Q: The target is the transcriptional regulatory protein ZraR from Labilithrix luteola, possibly just one domain of it. Target sequence: MAPVVCVIDDDASVRDSLVRLLGSAGFAAEAFSTAESFLTAEVRWRAVCLVVDLMMPSMTGPQLQDVLAAEGAGLPLIFISGQPREEIREGVMRAGAVAYLAKPLVADELLEIVAYIVGGLGADR
The binder is a nanobody, numbered like the target straight along its chain. Starting sequence: EVQLVESGGGVVQPGGSLRLSCVASRITIRGIPIAWYRQTPGNQRDWLATISSRRSNDYADSVKGRFTVSRDNAKNTVYLQMNSLRPEDTALYYCRDLVGRYWGQGTLVTVSS

Predicted complex (target, then binder):
Amino acid sequence: MAPVVCVIDDDASVRDSLVRLLGSAGFAAEAFSTAESFLTAEVRWRAVCLVVDLMMPSMTGPQLQDVLAAEGAGLPLIFISGQPREEIREGVMRAGAVAYLAKPLVADELLEIVAYIVGGLGADR
Amino acid sequence: EVQLVESGGGVVQPGGSLRLSCVASRITIRGIPIAWYRQTPGNQRDWLATISSRRSNDYADSVKGRFTVSRDNAKNTVYLQMNSLRPEDTALYYCRDLVGRYWGQGTLVTVSS
Repeated sequence: MAPVVCVIDDDASVRDSLVRLLGSAGFAAEAFSTAESFLTAEVRWRAVCLVVDLMMPSMTGPQLQDVLAAEGAGLPLIFISGQPREEIREGVMRAGAVAYLAKPLVADELLEIVAYIVGGLGADR
Repeated sequence: EVQLVESGGGVVQPGGSLRLSCVASRITIRGIPIAWYRQTPGNQRDWLATISSRRSNDYADSVKGRFTVSRDNAKNTVYLQMNSLRPEDTALYYCRDLVGRYWGQGTLVTVSS
């Protein structure tokens, strides 16, 4: 029932930092080490957006984007990357990603986007 | 209802310039990332640029250096300045809010001699 921001990154320190950052701003957050573990988790159905690492073992961020699009999910995706690639950036943005952010993240930049997504879930203003 | 309305399209010769507008109603665009897209016949919609409040504006490689996004919060408007236009820029141009919740109807740009 309560909305949650889901974080997917194979780096535990990144997962921990993002959960703490989101929590400090009042957002509920759940973290996953793989895209597959997110896809099978019950909390997935309460997710209001994803913060997802671009490159992960097994299923990459863009592959997860494709899976979610094929299922008809309208879940906002925020990609994060330690090694940005222009072709990949343009591809995920074309496919409808909310944002593509370079690591290390600027905290206010991420929180502003998440706040807009969470605050704008209604049709108002 | 919340609306984004694109305008400023038209017919222009190669090498020319146009400025597109995206006017928002029922929402304030201050601090909200707004993106521009375009679609040519028979192709997927392409992302062009995003204006945000805390980062440098972001551009696709195909338009970098020729297109510039800007914002006028007092007019609740985002602009796409398009310079050095080419026939390949002929398309229907759209703006959208950050999450794609609101899309406009688009404004047509035709670049031909």
How does this starting design sit?

A: Every structure and binding outcome discussed here comes from a computer model's predictions, not from a measurement. In the modelled pose, the binder's framework covers one end of the site. Y37 hydrogen-bonds to the backbone of the target's M93 and lies against R94, D46 forms a salt bridge with R94, and W47 rests on R89, E90, M93 and R94. CDR2 is the charged part: R54 pairs with the target's E112, R55 with E109, and D58 with R89. Greasy contacts fill the rest, with I32 (CDR1) on Y116, L98 (CDR3) on V98, and V99 (CDR3) on Y116 and I117.

Q: The first round is R101Q, in CDR3. R101 has no steady contact with the target. Is the mutation predicted to be favourable or unfavourable for binding?

A: Favourable, by a plain margin, so R101Q joins the parent sequence. The pose shifts, and Q101's side chain now hydrogen-bonds to the backbone of the target's G96, while R55 loses its packing on E109. A neutral, polar side chain probably suits this spot better than a long charged one.

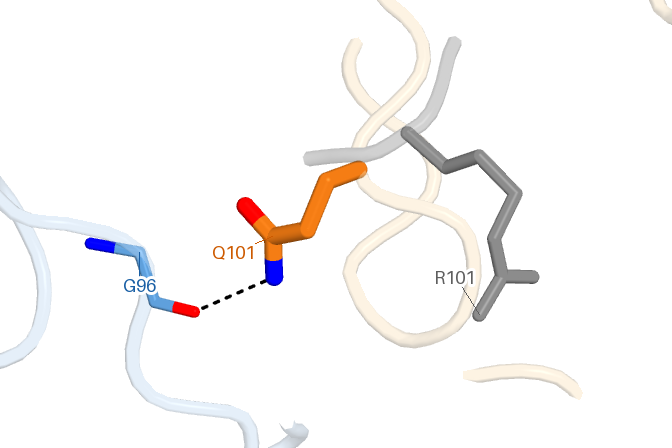
R101Q beside the target's G96, with the old side chain in gray, the new one in orange, the target's residue in blue, and the old binder laid onto the new pose. Each close-up shows one of several predicted models, with close polar atoms joined by dashes; only those that persist from model to model count as bonds in the text.

Q: Next, four mutations together: G31R in CDR1, R54S and N57T in CDR2, and V99I in CDR3. In the parent sequence G31 only grazes Y116, R54 now pairs with E109, N57 touches nothing steadily, and V99 lightly meets G74, P76 and I117. What is the expected affinity change?

A: A large decrease, so the parent sequence stays. Yet R31 gains a backbone hydrogen bond to Y116 and packs there, and I99 settles on Y116 and I117. S54 gives up the salt bridge and merely grazes E112, and T57 still touches nothing. The contacts don't clearly explain so large a drop, and no single mutation can be blamed.

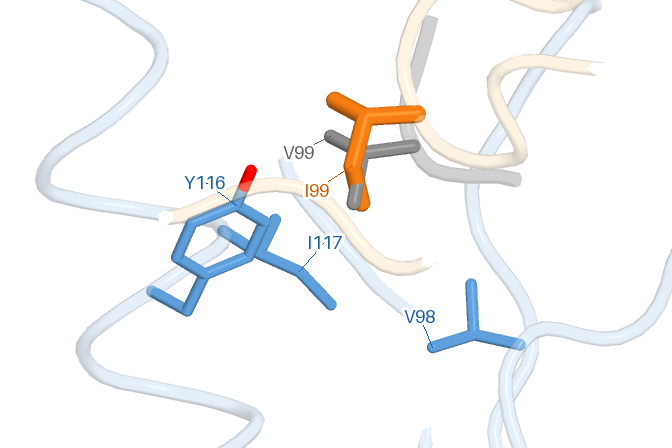
V99I near the target's V98, Y116 and I117.

Q: Another set of four: G31S, S53E and D58F, plus L98S in CDR3. S53 packs on Y116, D58 holds its salt bridge with R89, L98 lies on G96 and V98, and G31 still only grazes Y116. Would you keep this variant or drop it?

A: Drop it; predicted binding suffers badly. The model can't place the variant with confidence, so its new contacts can't be read. One plausible cost is L98S, which puts a small polar side chain where a greasy one was packed, but the four mutations are not separated.

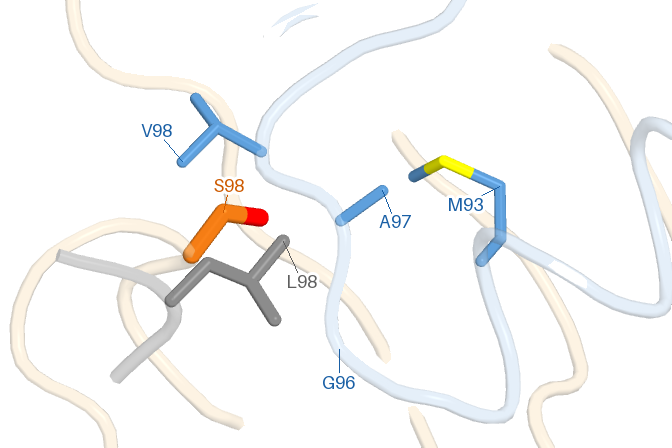
L98S near the target's M93, G96, A97 and V98.

Q: Now G31L alone, on the same parent sequence, where G31 has only its light touch on Y116. Does the binder become less sticky toward the target, as predicted?

A: Yes, plainly less sticky, and the mutation is dropped. L31 does pack on Y116 and adds a backbone hydrogen bond to it, but S53 loses its own packing there, and R54 swings from E109 to E112. The listed contacts don't account for the loss.

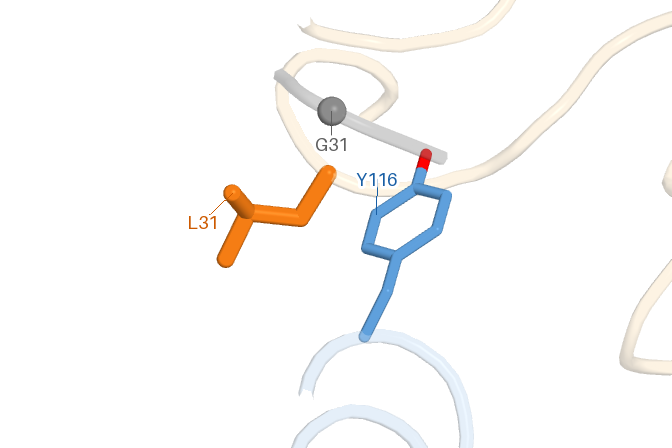
G31L beside the target's Y116.

Q: And G31R alone, at that same glycine? Is it predicted to be favourable or unfavourable?

A: Neither; it looks neutral, and the parent sequence stays as it was. R31 makes the same kinds of contact as the leucine did, a backbone hydrogen bond to Y116 and packing on its side chain. Extra contact with Y116 doesn't seem to be worth much by itself.

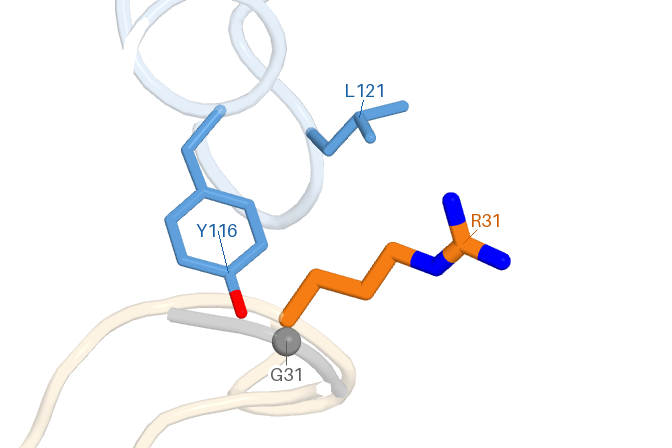
G31R near the target's Y116 and L121.

Q: The next round changes four CDR2 residues: T50L, S53E, R54W and D58W. T50 grazes M93, S53 packs on Y116, R54 pairs with E109, and D58 pairs with R89. What is the expected affinity change?

A: A large decrease, so all four are dropped. No trustworthy pose comes out, and the new contacts are unknown. S53E may hurt by bringing a negative charge close to the target's E109 and E112, though the bundle can't prove it.

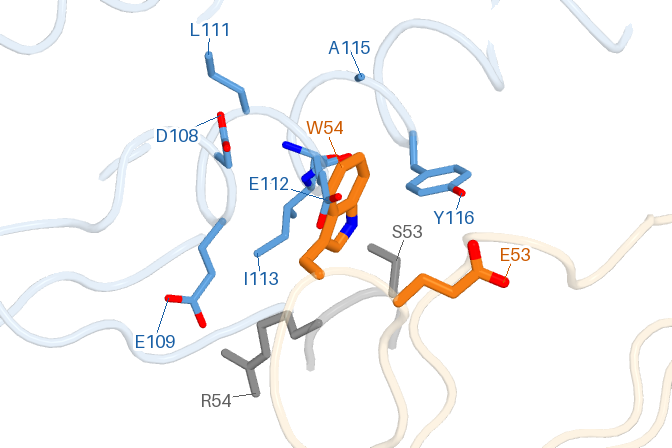
R54W and S53E, laid onto the earlier design's pose, near the target's D108, E109, L111, E112, I113, A115 and Y116.

Q: R54K on its own comes next. R54 packs on E109 and forms a salt bridge with it. Keep the variant or drop it?

A: Either way; predicted binding doesn't shift, and the parent sequence keeps R54. K54 leans on E112 instead, while neighbouring R55 takes over the salt bridge with E109. A60 loses its packing on E90. The positive charge is retained and the pairing passes next door, which may be why little changes.

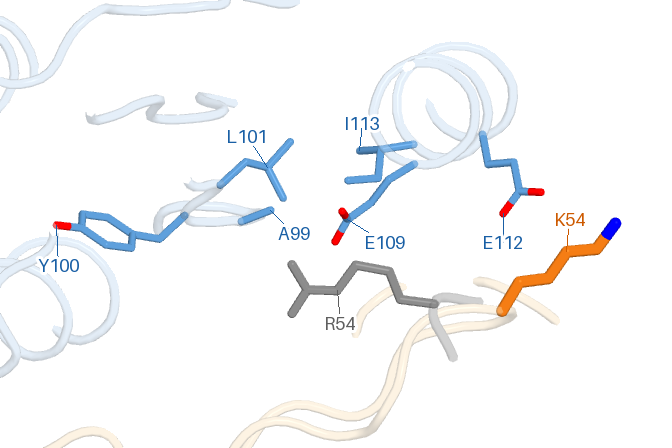
R54K near the target's A99, Y100, L101, E109, E112 and I113.

Q: R96K moves to CDR3. R96 lightly touches R94, A95 and G96. Is the variant predicted to be less sticky?

A: Yes, plainly less sticky, so R96 stays. K96 keeps only a light touch on G96. Around it, L98 no longer packs on G96, and Q101 loses its hydrogen bond to that residue's backbone. Both residues carry the same charge, so the likelier cost is this loss of neighbouring contacts.

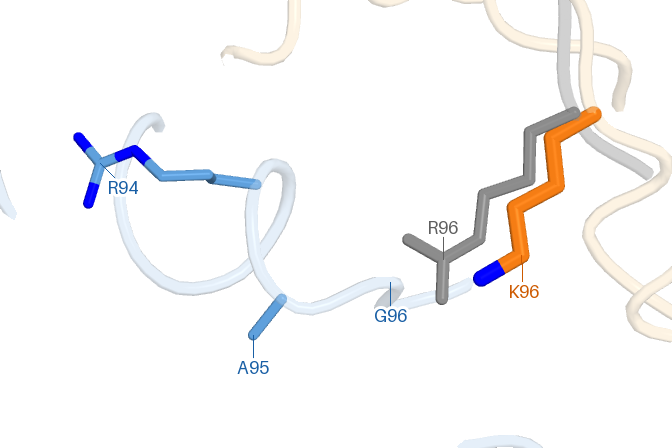
R96K near the target's R94, A95 and G96.

Q: Q101G tests the glutamine already carried forward, whose side chain hydrogen-bonds to the backbone of G96. Is it favourable or unfavourable, by prediction?

A: Unfavourable, by a plain margin, and Q101 stays. Glycine has no side chain to make that hydrogen bond, which is the likely reason. L98 also leaves G96 and S53 leaves Y116, while I32 gains packing on Y116 and R54 turns to E112.

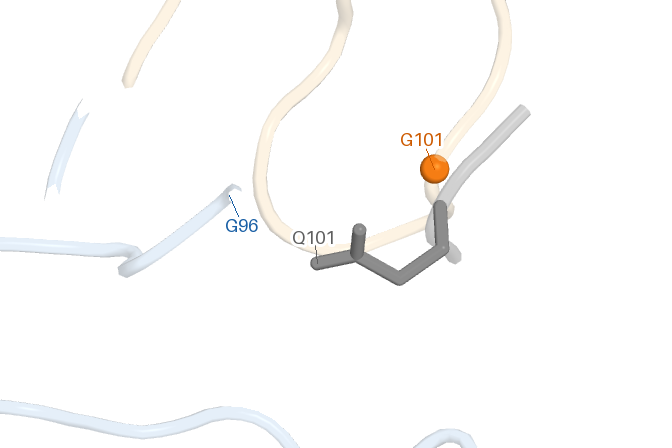
Q101G beside the target's G96.

Q: Now R54S alone, giving up the arginine's salt bridge with E109. What is the expected affinity change?

A: An increase, a plain one, so R54S joins R101Q in the parent sequence. S54 hydrogen-bonds to the target's E112, S53 now packs on E112 too, and T50 packs on M93. A60 lets go of E90. A small polar side chain seems to fit here better than a long charged one, even at the price of a salt bridge.

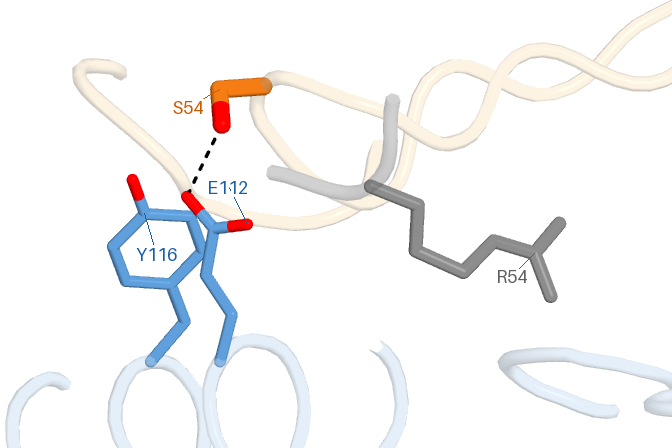
R54S near the target's E112 and Y116, with the old binder laid onto the new pose.

Q: On this new parent sequence come D58E, Y59F, L98W and G100A together. D58 pairs with R89, Y59 hydrogen-bonds to R89 through its backbone, L98 packs on G96 and V98, and G100 has no steady contact. Keep or drop?

A: Drop it; predicted binding suffers badly. Again the model finds no pose it trusts. Tryptophan is much bulkier than leucine and may not fit at 98, but with four mutations at once that stays a guess.

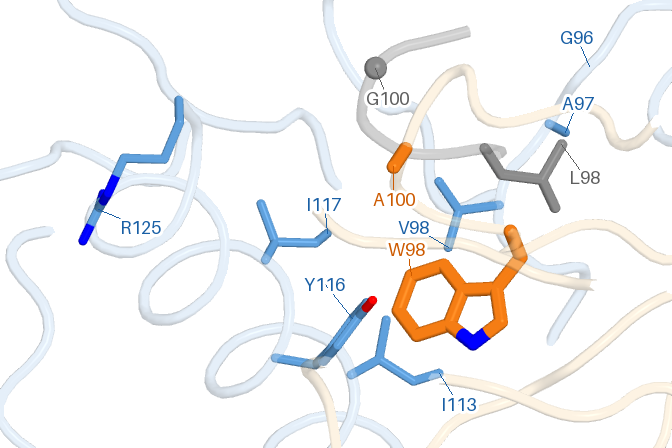
L98W and G100A near the target's G96, A97, V98, I113, Y116, I117 and R125.

Q: V99D alone: V99 in CDR3 packs on the target's I117 and L121. Does the binder become less sticky, as predicted?

A: Yes, plainly less sticky, and V99 stays. D99 gives up both greasy residues and rests on P76 instead. I29 and G31 gain backbone hydrogen bonds to Y116, and P33 packs on I117, but T50 loses M93, S54 loses its hydrogen bond to E112, and D61 loses its backbone bond to E90. A negative charge is probably a poor match for a greasy patch.

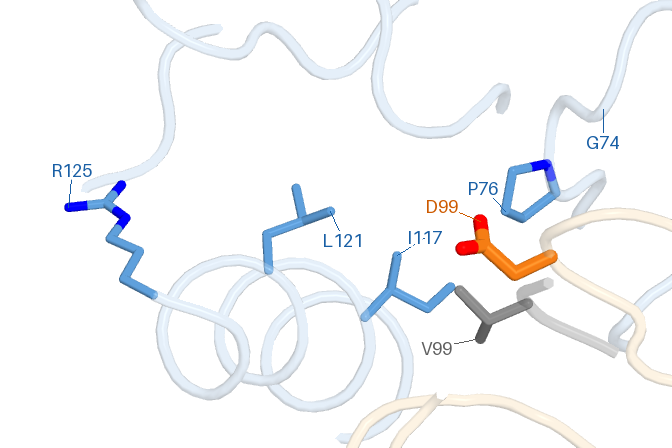
V99D near the target's G74, P76, I117, L121 and R125.

Q: Y59L, in CDR2, where Y59 hydrogen-bonds to R89 through its backbone. Is it predicted to be favourable or unfavourable?

A: Neither; it looks neutral, and Y59 stays. L59 makes the same backbone hydrogen bond, which doesn't depend on the side chain, so the likeness is easy to understand. Elsewhere S54 and D61 lose hydrogen bonds, while G31, P33 and R71 gain contacts.

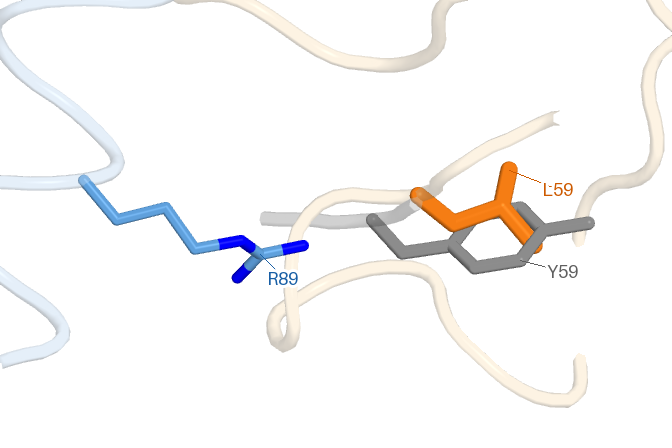
Y59L beside the target's R89.

Q: Four more together: I27G, G31T, S53A and Q101R. I27 packs on R125, G31 grazes Y116, S53 packs on E112 and Y116, and Q101 holds the backbone of G96. What is the expected affinity change?

A: A large decrease, so none is kept. The pose is too uncertain to read. Q101R restores the charged residue that glutamine replaced, which may contribute, but its share can't be separated from the others.

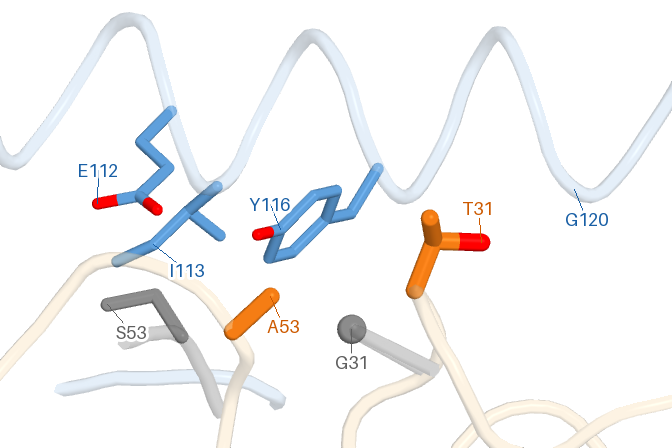
S53A and G31T, laid onto the earlier design's pose, near the target's E112, I113, Y116 and G120.

Q: Next, G31R, S52T, S56R and V99I together. G31 grazes Y116; S52 lightly touches V98, A99, I113 and Y116; S56 lightly touches E109 and I113; V99 packs on I117 and L121. Keep or drop?

A: Keep it; predicted binding plainly improves, and all four join the parent sequence. R31 packs on G119, T52 packs on Y116 and adds a backbone hydrogen bond to it, and I99 reaches P76 as well as I117 and L121. R56 packs on I113 and forms a salt bridge with E109, an opposite-charge match that may help. T50, S54 and D58 lose contacts with M93, E112 and R89. The gain belongs to the set, not to any one member.

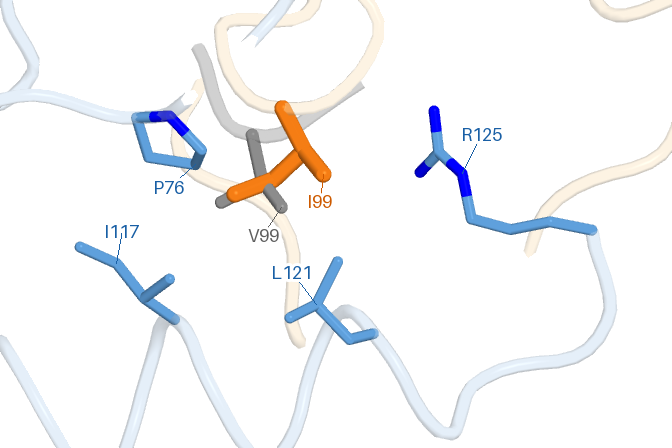
V99I near the target's P76, I117, L121 and R125.

Q: On that parent sequence, T28D, R31W, P33G and Y59P. T28 touches nothing steadily, R31 packs on G119, P33 packs on V98 and Y116, and Y59 has its backbone bond to R89. Is the binder predicted to be less sticky?

A: Yes, far less sticky, and all four are dropped. W31 packs on G119 and A123, G33 swaps its packing for a backbone hydrogen bond to Y116, P59 keeps the bond to R89, and D28 touches nothing steadily. But D46 loses its salt bridge with R94, and R56 loses I113. The lost charge pair may matter; which mutation causes it is unclear.

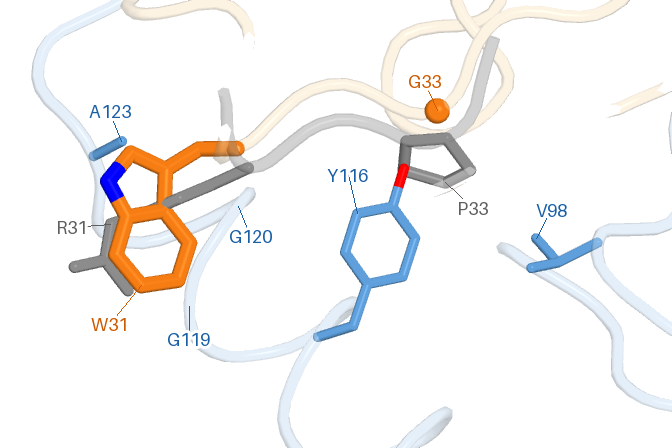
R31W and P33G near the target's V98, Y116, G119, G120 and A123.

Q: S53G alone, where S53 packs on Y116. Favourable or unfavourable, by prediction?

A: Neither; it looks neutral, so S53 stays. G53 only grazes Y116, which suggests that the serine's packing adds little.

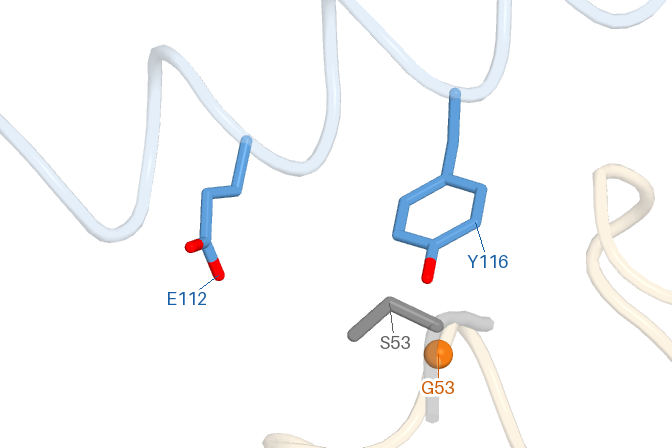
S53G near the target's E112 and Y116.

Q: Which design is best overall, then?

A: The parent sequence as it now stands, with R101Q, R54S, G31R, S52T, S56R and V99I. It is predicted to bind far better than the starting design, in a confidently modelled pose. Final sequence: EVQLVESGGGVVQPGGSLRLSCVASRITIRRIPIAWYRQTPGNQRDWLATITSSRRNDYADSVKGRFTVSRDNAKNTVYLQMNSLRPEDTALYYCRDLIGQYWGQGTLVTVSS

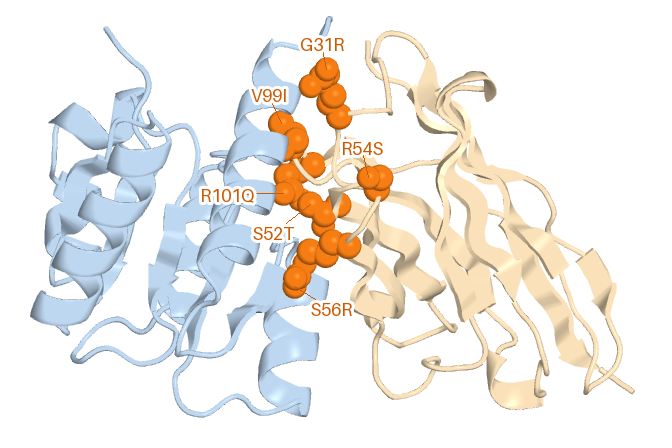
The whole final complex, with the target in pale blue, the binder in pale orange, and the side chains that differ from the start as orange spheres.

Q: What does this target want from a binder?

A: The predictions favor a framework that holds the target's R89 to R94 stretch: Y37 and W47 packing there, and acidic D46 paired with R94. None of those three was varied, so their weight is inferred from contacts alone.

In CDR3, position 101 wants a neutral, polar side chain that reaches the backbone of G96; arginine and glycine both do worse. Position 96 favors arginine over lysine. Position 99 wants a greasy side chain against I117 and L121, and aspartate there is to be avoided. Isoleucine appears in both a failing set and a successful one, so its edge over valine is unproven. Leucine at 98 looks worth keeping, though serine and tryptophan failed only in company.

In CDR2, small, polar serine is favored at 54 over arginine or lysine, and R56 may help by pairing with E109. Position 53 tolerates glycine, but glutamate, close to the target's acidic E109 and E112, is best avoided; it appears only in failing sets. Position 59 works through its backbone and accepts leucine. D58 is less certain: every set replacing it fails, yet its salt bridge with R89 is absent from the final pose.

In CDR1, I32 and P33 meet Y116. At 31, arginine is neutral alone and part of a successful set, while leucine is worse. More contact is not, by itself, a sign of better predicted binding.